# Tuning a nanobody against a cyanobacterial DUF2283 protein

A tyrosine stands out on the strands of this target, a DUF2283 domain-containing protein from Cyanobacteriota. With a valine and a phenylalanine, it forms a hydrophobic patch near several glutamates and a helix.

Target sequence: MKINYNSIEKTAYIELFSSEIIESEEVTSGIVYDFDAQEKIVGIELYHIEKLSIEELKSLYQVLETREEKQQLSDFLTSLIAVQAA

Starting nanobody: QVQLVESGGGLVQAGGSLRLSCAASRRASGVFVMAWFRQAPGKEREFVAKILKLDDSTTYGDSVKGRFTISRDKGKNTVYLQMDSLKPEDTAVYYCAANYVDTEYNTEEGFKYWGQGTQVTVSS

The two are predicted to dock like this:
């Protein structure tokens, strides 16, 4: 799993798989899921990250398959909170 | 898009049982919450039950607590509603609903995707 964060635009992209994106859906404000031809979620686009609620962030864990992916997401979110507090 | 299809509705005598199923499209593999709502004639759509896919935690409406059980099939995008000790006031159209994000409010507005509904009629 690869996470690219843009601190200037307050956006992030989480690449779950390198498959071709066929369709995208904004599932709630600030969260976009990218789907491949088999309707598998292959990427997650985040924007206005500072406005996402705890419930919205928690929902991201549902699409992660491994403990390592979940830990990587948790480390990322923790780093964002630490930077904003500093 | 997420597509939801309910089945298992019908006519049943008071005190009886019925099991509803909600089949969800493959797109629903990423949804966080699935729920049942119902709407009786002349009434607003009422929350019945929800289940969170992450940990299978469940929430029930007060009118069905202890009588209805929501469950899901881990290997399929299918959610069930087991309805026991049915009463005439349980007569309604039952709707399956889903969302990618849970909300603390158990209302229509918290769910983006809806099925077409299945009729349940409880005779006295």
């Amino acid at each position: 799993m690869k996470i690219n964060y843009n601190s200037i635009e307050k956006t992030a992209y989480i690449e779950l798989f390198s498959s071709e994106i066929i369709e995208s859906e904004e599932v709630t404000s600030g969260i976009v899921y990218d789907f491949d031809a088999q309707e598998k979620i292959v990427g997650i686009e985040l924007y206005h990250i500072e406005k996402l609620s705890i419930e919205e962030l928690k929902s991201l864990y549902q699409v992660l398959e491994t403990r390592e992916e979940k830990q990587q997401l948790s480390d990322f979110l923790t780093s964002l909170i630490a930077v904003q507090a500093a | 898009q997420v597509q939801l299809v309910e089945s298992g509705g019908g006519l049943v005598q008071a005190g009886g049982s019925l099991r509803l199923s909600c089949a969800a499209s493959r797109r629903a593999s990423g949804v966080f919450v699935m729920a049942w709502f119902r709407q009786a004639p002349g009434k607003e759509r009422e929350f019945v039950a929800k289940i969170l896919k992450l940990d299978d935690s469940t929430t029930y409406g007060d009118s069905v607590k202890g009588r209805f059980t929501i469950s899901r099939d881990k290997g399929k995008n299918t959610v069930y509603l087991q309805m026991d000790s049915l009463k005439p006031e349980d007569t309604a159209v039952y709707y399956c609903a889903a969302n990618y994000v849970d909300t603390e409010y158990n209302t229509e507005e918290g769910f983006k995707y809806w099925g077409q509904g299945t009729q349940v009629t409880v005779s006295s």

Every structure and binding outcome here is computed, with no experimental measurement behind it. Numbering runs sequentially along each chain, without an antibody scheme.

Initially, the binder's CDR1 loop reaches the target's glutamates and helix, while CDR3 spans strands and helix. Each round modifies the incumbent, the best design so far, and substitutions carry forward only when the variant replaces it.

## Round 1: Phe32Met/Tyr100Leu

Phe32 in CDR1 rests against Lys58, Ser59 and Gln62 of the target helix, and Tyr100 in CDR3 covers target Val27 and Tyr33. Replacing both weakens predicted binding. No reliable pose emerges. Losing flat aromatic surfaces may cost packing, but the two effects cannot be separated.

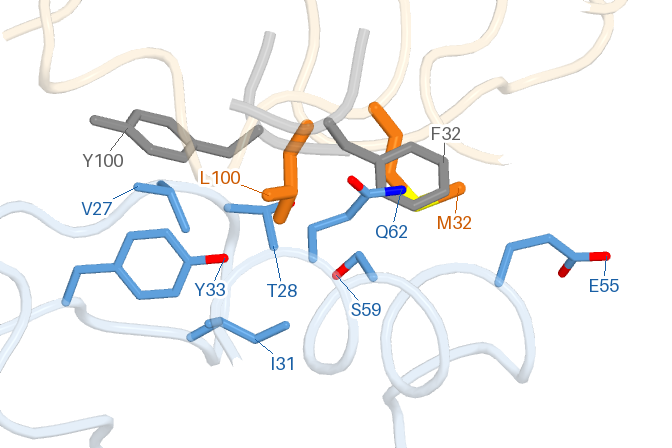
Tyr100Leu and Phe32Met near target Val27, Tyr33, Ser59 and Gln62, with old side chains gray, new ones orange and target residues blue. Here and below, any dashes link polar atoms that lie close in one sampled model; only those that persist from model to model count as bonds in the text.

## Round 2: Leu54Gln

Leu54 in CDR2 only grazes target Tyr61 and Gln62. With polar glutamine there, predicted binding is weaker. The binder's placement becomes uncertain, which such light contacts do not explain.

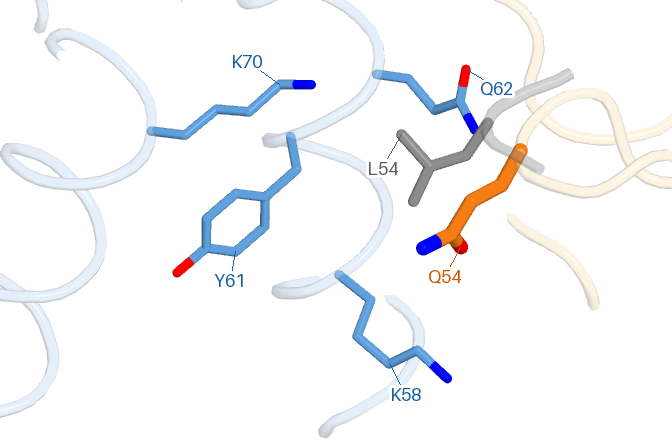
Leu54Gln near target Tyr61 and Gln62.

## Round 3: Tyr100Phe/Asp102Arg

In CDR3, Tyr100 lies on target Val27 and Tyr33, while Asp102 sits near the like-charged target Glu55. The pair of substitutions gives weaker predicted binding and no dependable pose. Arginine could in principle attract Glu55, but either its fit or the missing tyrosine hydroxyl may outweigh that.

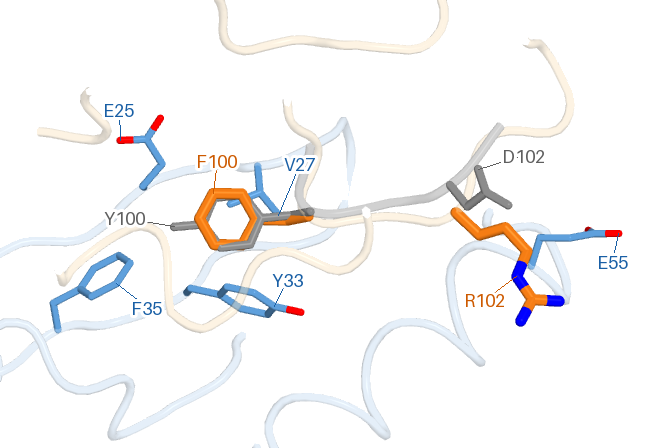
Tyr100Phe and Asp102Arg with target Val27, Tyr33 and Glu55.

## Round 4: Arg26His/Phe32His

In CDR1, Arg26 hydrogen-bonds to the backbone of target Gln38, and Phe32 leans on the helix. Predicted binding comes out weaker. His26 rests against target Glu39 without that hydrogen bond, and His32 merely brushes target Ser59 and Gln62. Either loss could be responsible.

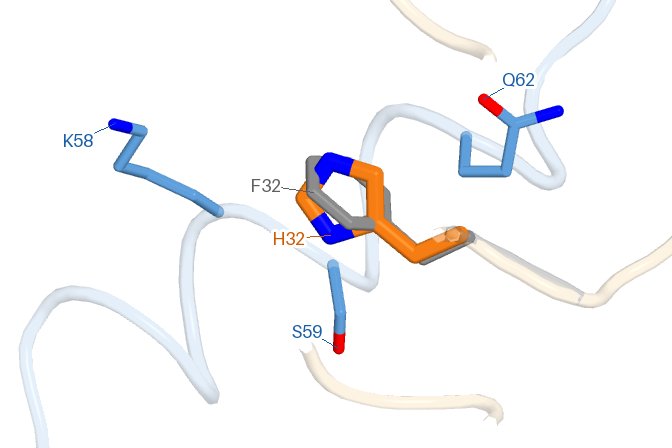
Phe32His beside target Lys58, Ser59 and Gln62.

## Round 5: Arg27Lys

Arg27 in CDR1 forms salt bridges with target Glu23, Glu25 and Glu39 and lies against target Phe35. Lysine makes predicted binding weaker, leaving the pose unresolved. It keeps the charge, so arginine's broader hydrogen-bonding group may matter in this version of the binder.

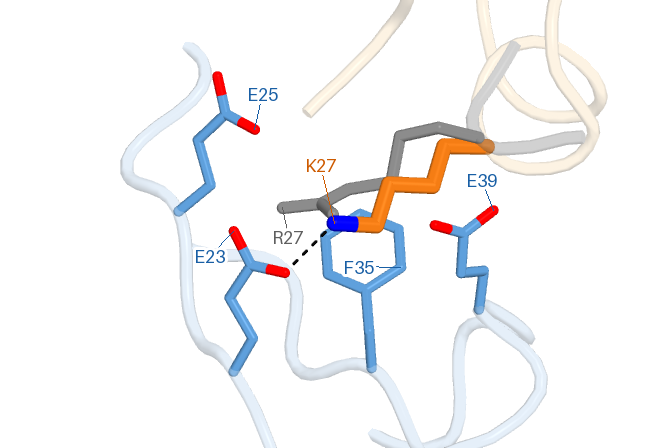
Arg27Lys among target Glu23, Glu25, Phe35 and Glu39.

## Round 6: Gly30Asn/Leu54Glu/Tyr100Trp

Gly30 in CDR1 skims target Tyr33, Ile41, Gln62 and Val63. Binder Leu54 grazes the helix, and Tyr100 covers the hydrophobic patch. Predicted binding is weaker than the incumbent's. Crowding or added negative charge could contribute, but there is no trustworthy pose to check.

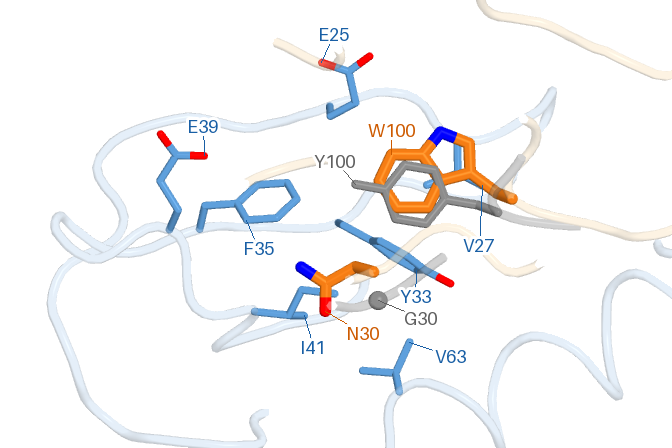
Tyr100Trp and Gly30Asn near target Val27, Tyr33, Ile41 and Val63.

## Round 7: Arg26Tyr/Leu54Ser

Binder Arg26 bonds to the backbone of target Gln38, while binder Leu54 lightly meets the helix. Predicted binding is far weaker, with no convincing placement. Removing a positive charge beside an acidic loop is one plausible cause.

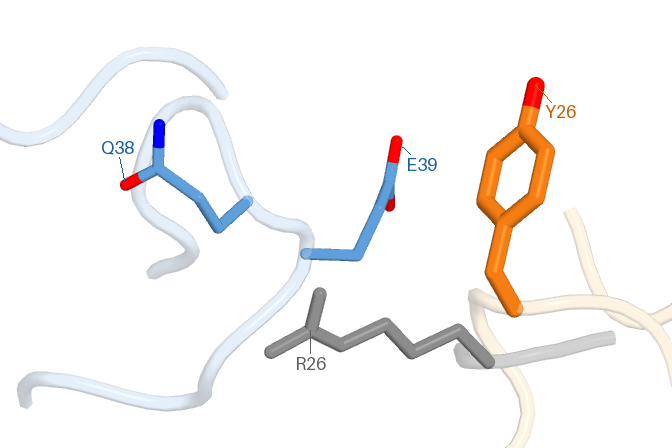
Arg26Tyr beside target Gln38 and Glu39.

## Round 8: Ser29His/Lys53Ser/Tyr100Leu

Ser29 in CDR1 makes a backbone hydrogen bond with target Gln62, which Lys53 in CDR2 just reaches. Binder Tyr100 sits on the patch. Together, the substitutions leave predicted binding much weaker and the pose uncertain. Leu100 also appears in round 1, making it a suspect, though it is never tested alone.

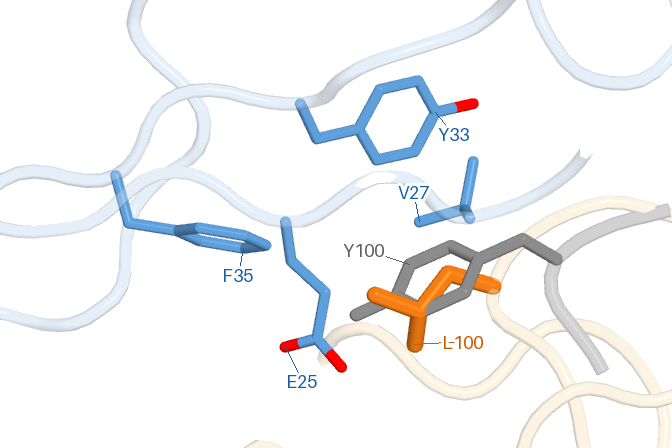
Tyr100Leu with target Val27, Tyr33 and Phe35.

## Round 9: Arg26Tyr/Leu54Phe

Aromatic residues replace binder Arg26, at the target's Gln38 loop, and binder Leu54, at the edge of the helix. The result is far weaker predicted binding, without a reliable pose. The resemblance to round 7 may implicate the shared Tyr26, although both variants also lose Leu54.

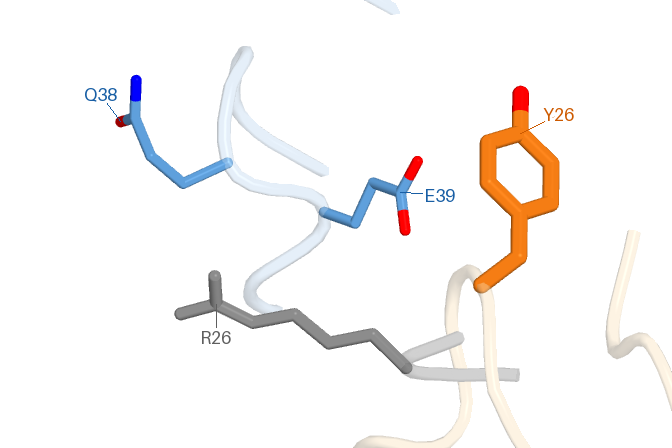
Arg26Tyr next to target Gln38 and Glu39.

## Round 10: Tyr100His/Lys112Met

In CDR3, Tyr100 contacts the patch, while Lys112 pairs with target Glu25 and hydrogen-bonds to the backbone of target Glu26. Predicted binding weakens, and no clear pose remains. Methionine's side chain can make neither polar interaction, and histidine may cover the patch less well.

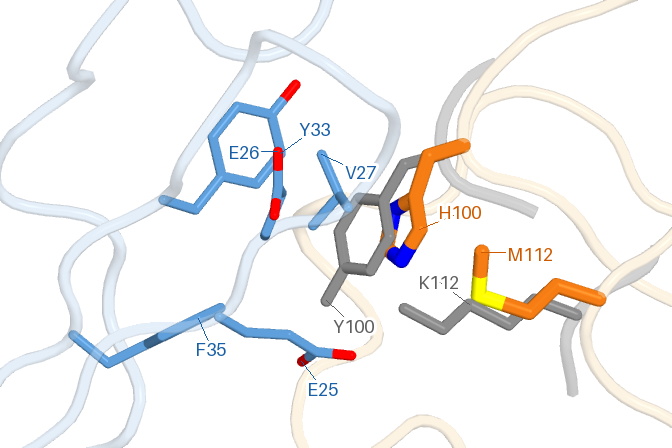
Tyr100His and Lys112Met with target Glu25, Glu26, Val27 and Tyr33.

## Round 11: Arg26Phe

Binder Arg26, the hydrogen-bond partner of target Gln38, now changes alone. Phenylalanine gives weaker predicted binding. Although the geometry is uncertain, this suggests that arginine's charge or hydrogen bonding is useful here.

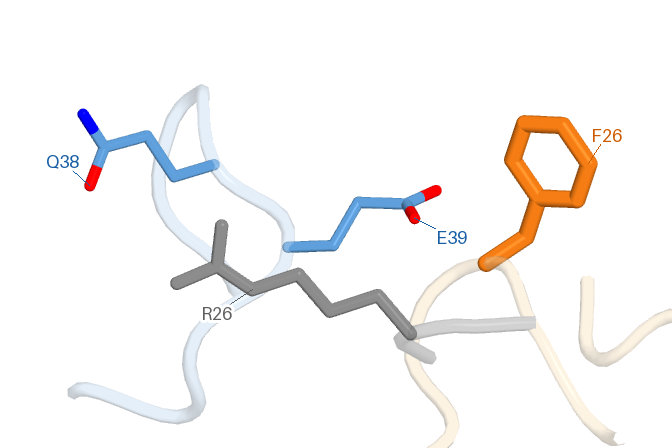
Arg26Phe laid onto the earlier design's pose, beside target Gln38 and Glu39.

## Round 12: Asp102Trp

Asp102 in CDR3 holds its negative charge close to Glu55 on the target helix. Predicted binding is stronger with tryptophan, and this variant becomes the incumbent. Trp102 lies against Glu55 and makes a backbone hydrogen bond with target Ser59. It probably both relieves repulsion and adds packing surface.

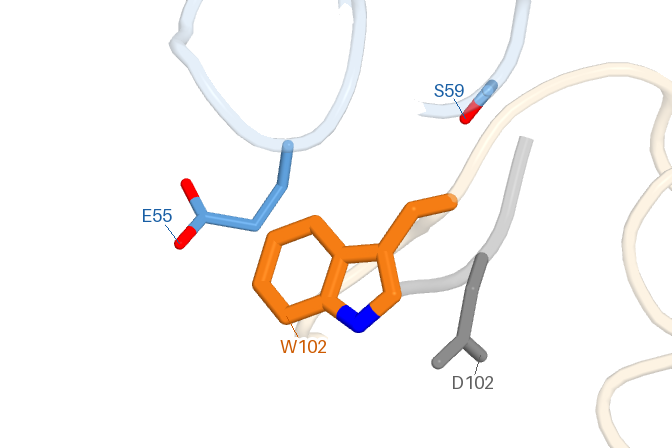
Asp102Trp beside target Glu55 and Ser59.

## Round 13: Tyr100Trp

Binder Tyr100 still covers target Val27 and Tyr33. Enlarging the ring weakens predicted binding relative to the new incumbent. Trp100 keeps both contacts and adds target Glu25, while binder Arg26 settles against target Gln38. These contacts do not explain the decline, though tyrosine's shape or hydroxyl may suit the site better.

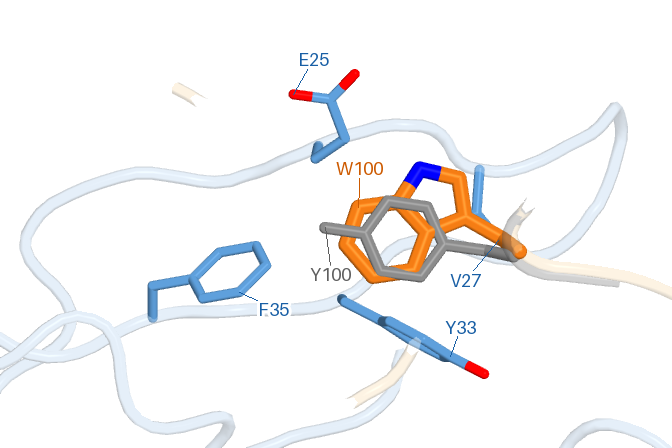
Tyr100Trp with target Glu25, Val27, Tyr33 and Phe35.

## Round 14: Ser29Gln

In the incumbent, Ser29 of CDR1 only brushes target Gln62. Predicted binding is essentially unchanged, so the incumbent stays. Gln29 makes the same faint contact, its longer side chain apparently finding no partner.

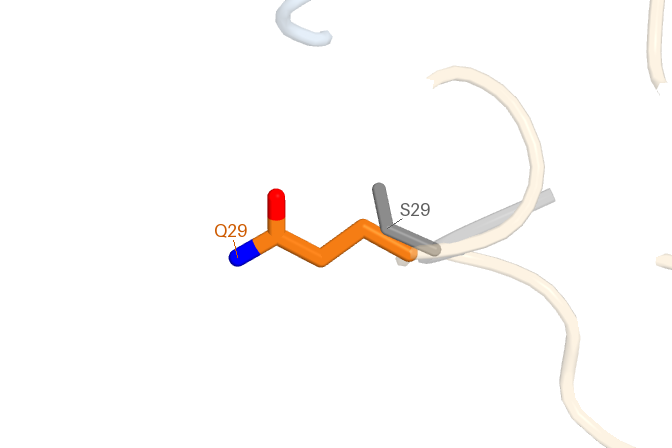
Ser29Gln, with no target residue close enough to draw.

## Round 15: Arg27Lys/Val31Ile

Binder Arg27 now bridges to target Glu23 and Glu25 and rests on Phe35 and Glu39. Val31, also in CDR1, grazes target Gln62. This combination strengthens predicted binding and is carried forward.

Lys27 keeps both salt bridges and the Phe35 contact, while binder Ile31 still only grazes Gln62. Elsewhere, binder Arg26 pairs with target Glu23, Ser29 meets target Ile41, and Gly30 gains a backbone hydrogen bond with target Gln62, although Lys112 loses its bridge to target Glu25. CDR1 seems to resettle. Given round 5, lysine may need Ile31, Trp102 or both alongside it.

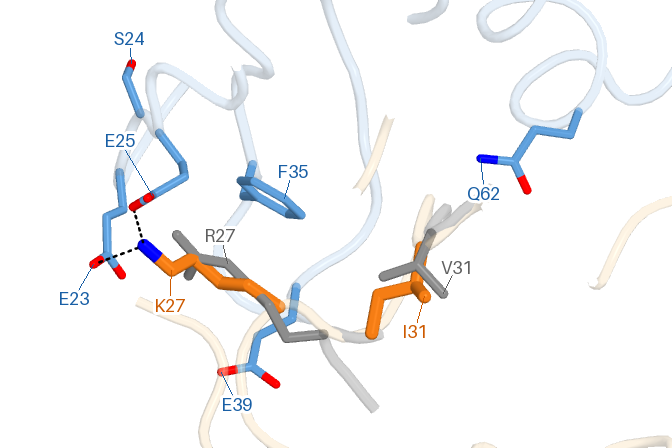
Arg27Lys and Val31Ile with target Glu23, Glu25, Phe35 and Gln62.

## Round 16: Ser29Gln/Phe32Tyr/Lys53Leu

In CDR1, Ser29 touches target Ile41, and Phe32 lies on target Ser59 and Gln62. Lys53 in CDR2 has no consistent partner. Predicted binding becomes stronger, making this the incumbent.

Gln29 rests against Ile41 and hydrogen-bonds to its backbone, Tyr32 retains Ser59, and Leu53 skims Gln62. Binder Lys27 gains contact with target Glu39, while the Arg26 bridge and Gly30 bond from round 15 disappear. Glutamine may now reach a partner it lacked in round 14, but no substitution can take sole credit.

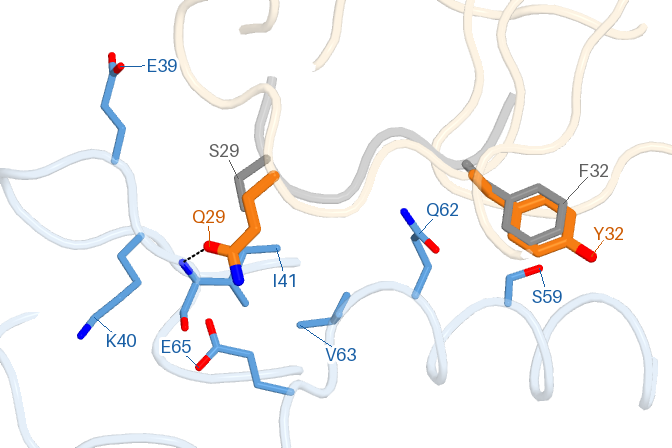
Ser29Gln and Phe32Tyr near target Ile41, Ser59 and Gln62.

## Round 17: Gln29Tyr

Binder Gln29 holds target Ile41 through packing and a hydrogen bond to its backbone. With tyrosine, predicted binding is weaker. Tyr29 contacts target Ile41 and Val63 and hydrogen-bonds to target Glu65 and the Val63 backbone. These gains apparently fail to repay the lost Ile41 bond and binder Lys27's lost contact with target Glu39.

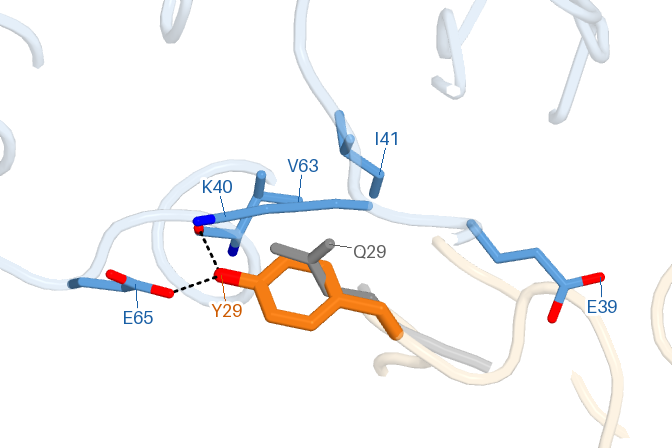
Gln29Tyr among target Glu39, Ile41, Val63 and Glu65.

## What this target wants from a binder

The best design comes from round 16 and carries Arg27Lys/Ser29Gln/Val31Ile/Phe32Tyr/Lys53Leu/Asp102Trp. Its predicted binding is far stronger than the starting nanobody's, and its interface is confidently modelled.

Final sequence: QVQLVESGGGLVQAGGSLRLSCAASRKAQGIYVMAWFRQAPGKEREFVAKILLLDDSTTYGDSVKGRFTISRDKGKNTVYLQMDSLKPEDTAVYYCAANYVWTEYNTEEGFKYWGQGTQVTVSS

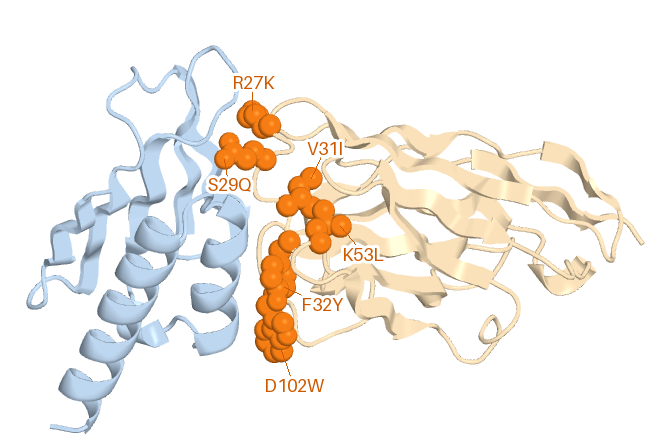
The final complex, with the target pale blue, the binder pale orange and side chains that differ from the start as orange spheres.

In CDR3, the predictions favor Tyr100 over target Val27 and Tyr33, and a large neutral ring, Trp102, against target Glu55. Binder Val101 contacts target Thr28 and Ser59, Lys112 bonds to the backbone of target Glu26, and Tyr113 bonds to target Glu25, though none of these three is tested alone.

In CDR1, they favor positive charges, with Arg26 pairing with target Glu39 and Lys27 with target Glu23. Polar Gln29 reaches the backbone of target Ile41. Along the helix, binder Ile31 makes a backbone hydrogen bond with target Gln62, and aromatic Tyr32 rests on target Ser59.

The predictions argue against rings at binder position 26, tyrosine at 29, aspartate at 102, and replacing Leu54 or Tyr100, although much of that evidence comes from combined substitutions. Extra contacts do not guarantee stronger predicted binding, and a substitution that offers nothing alone can still belong in a favored combination.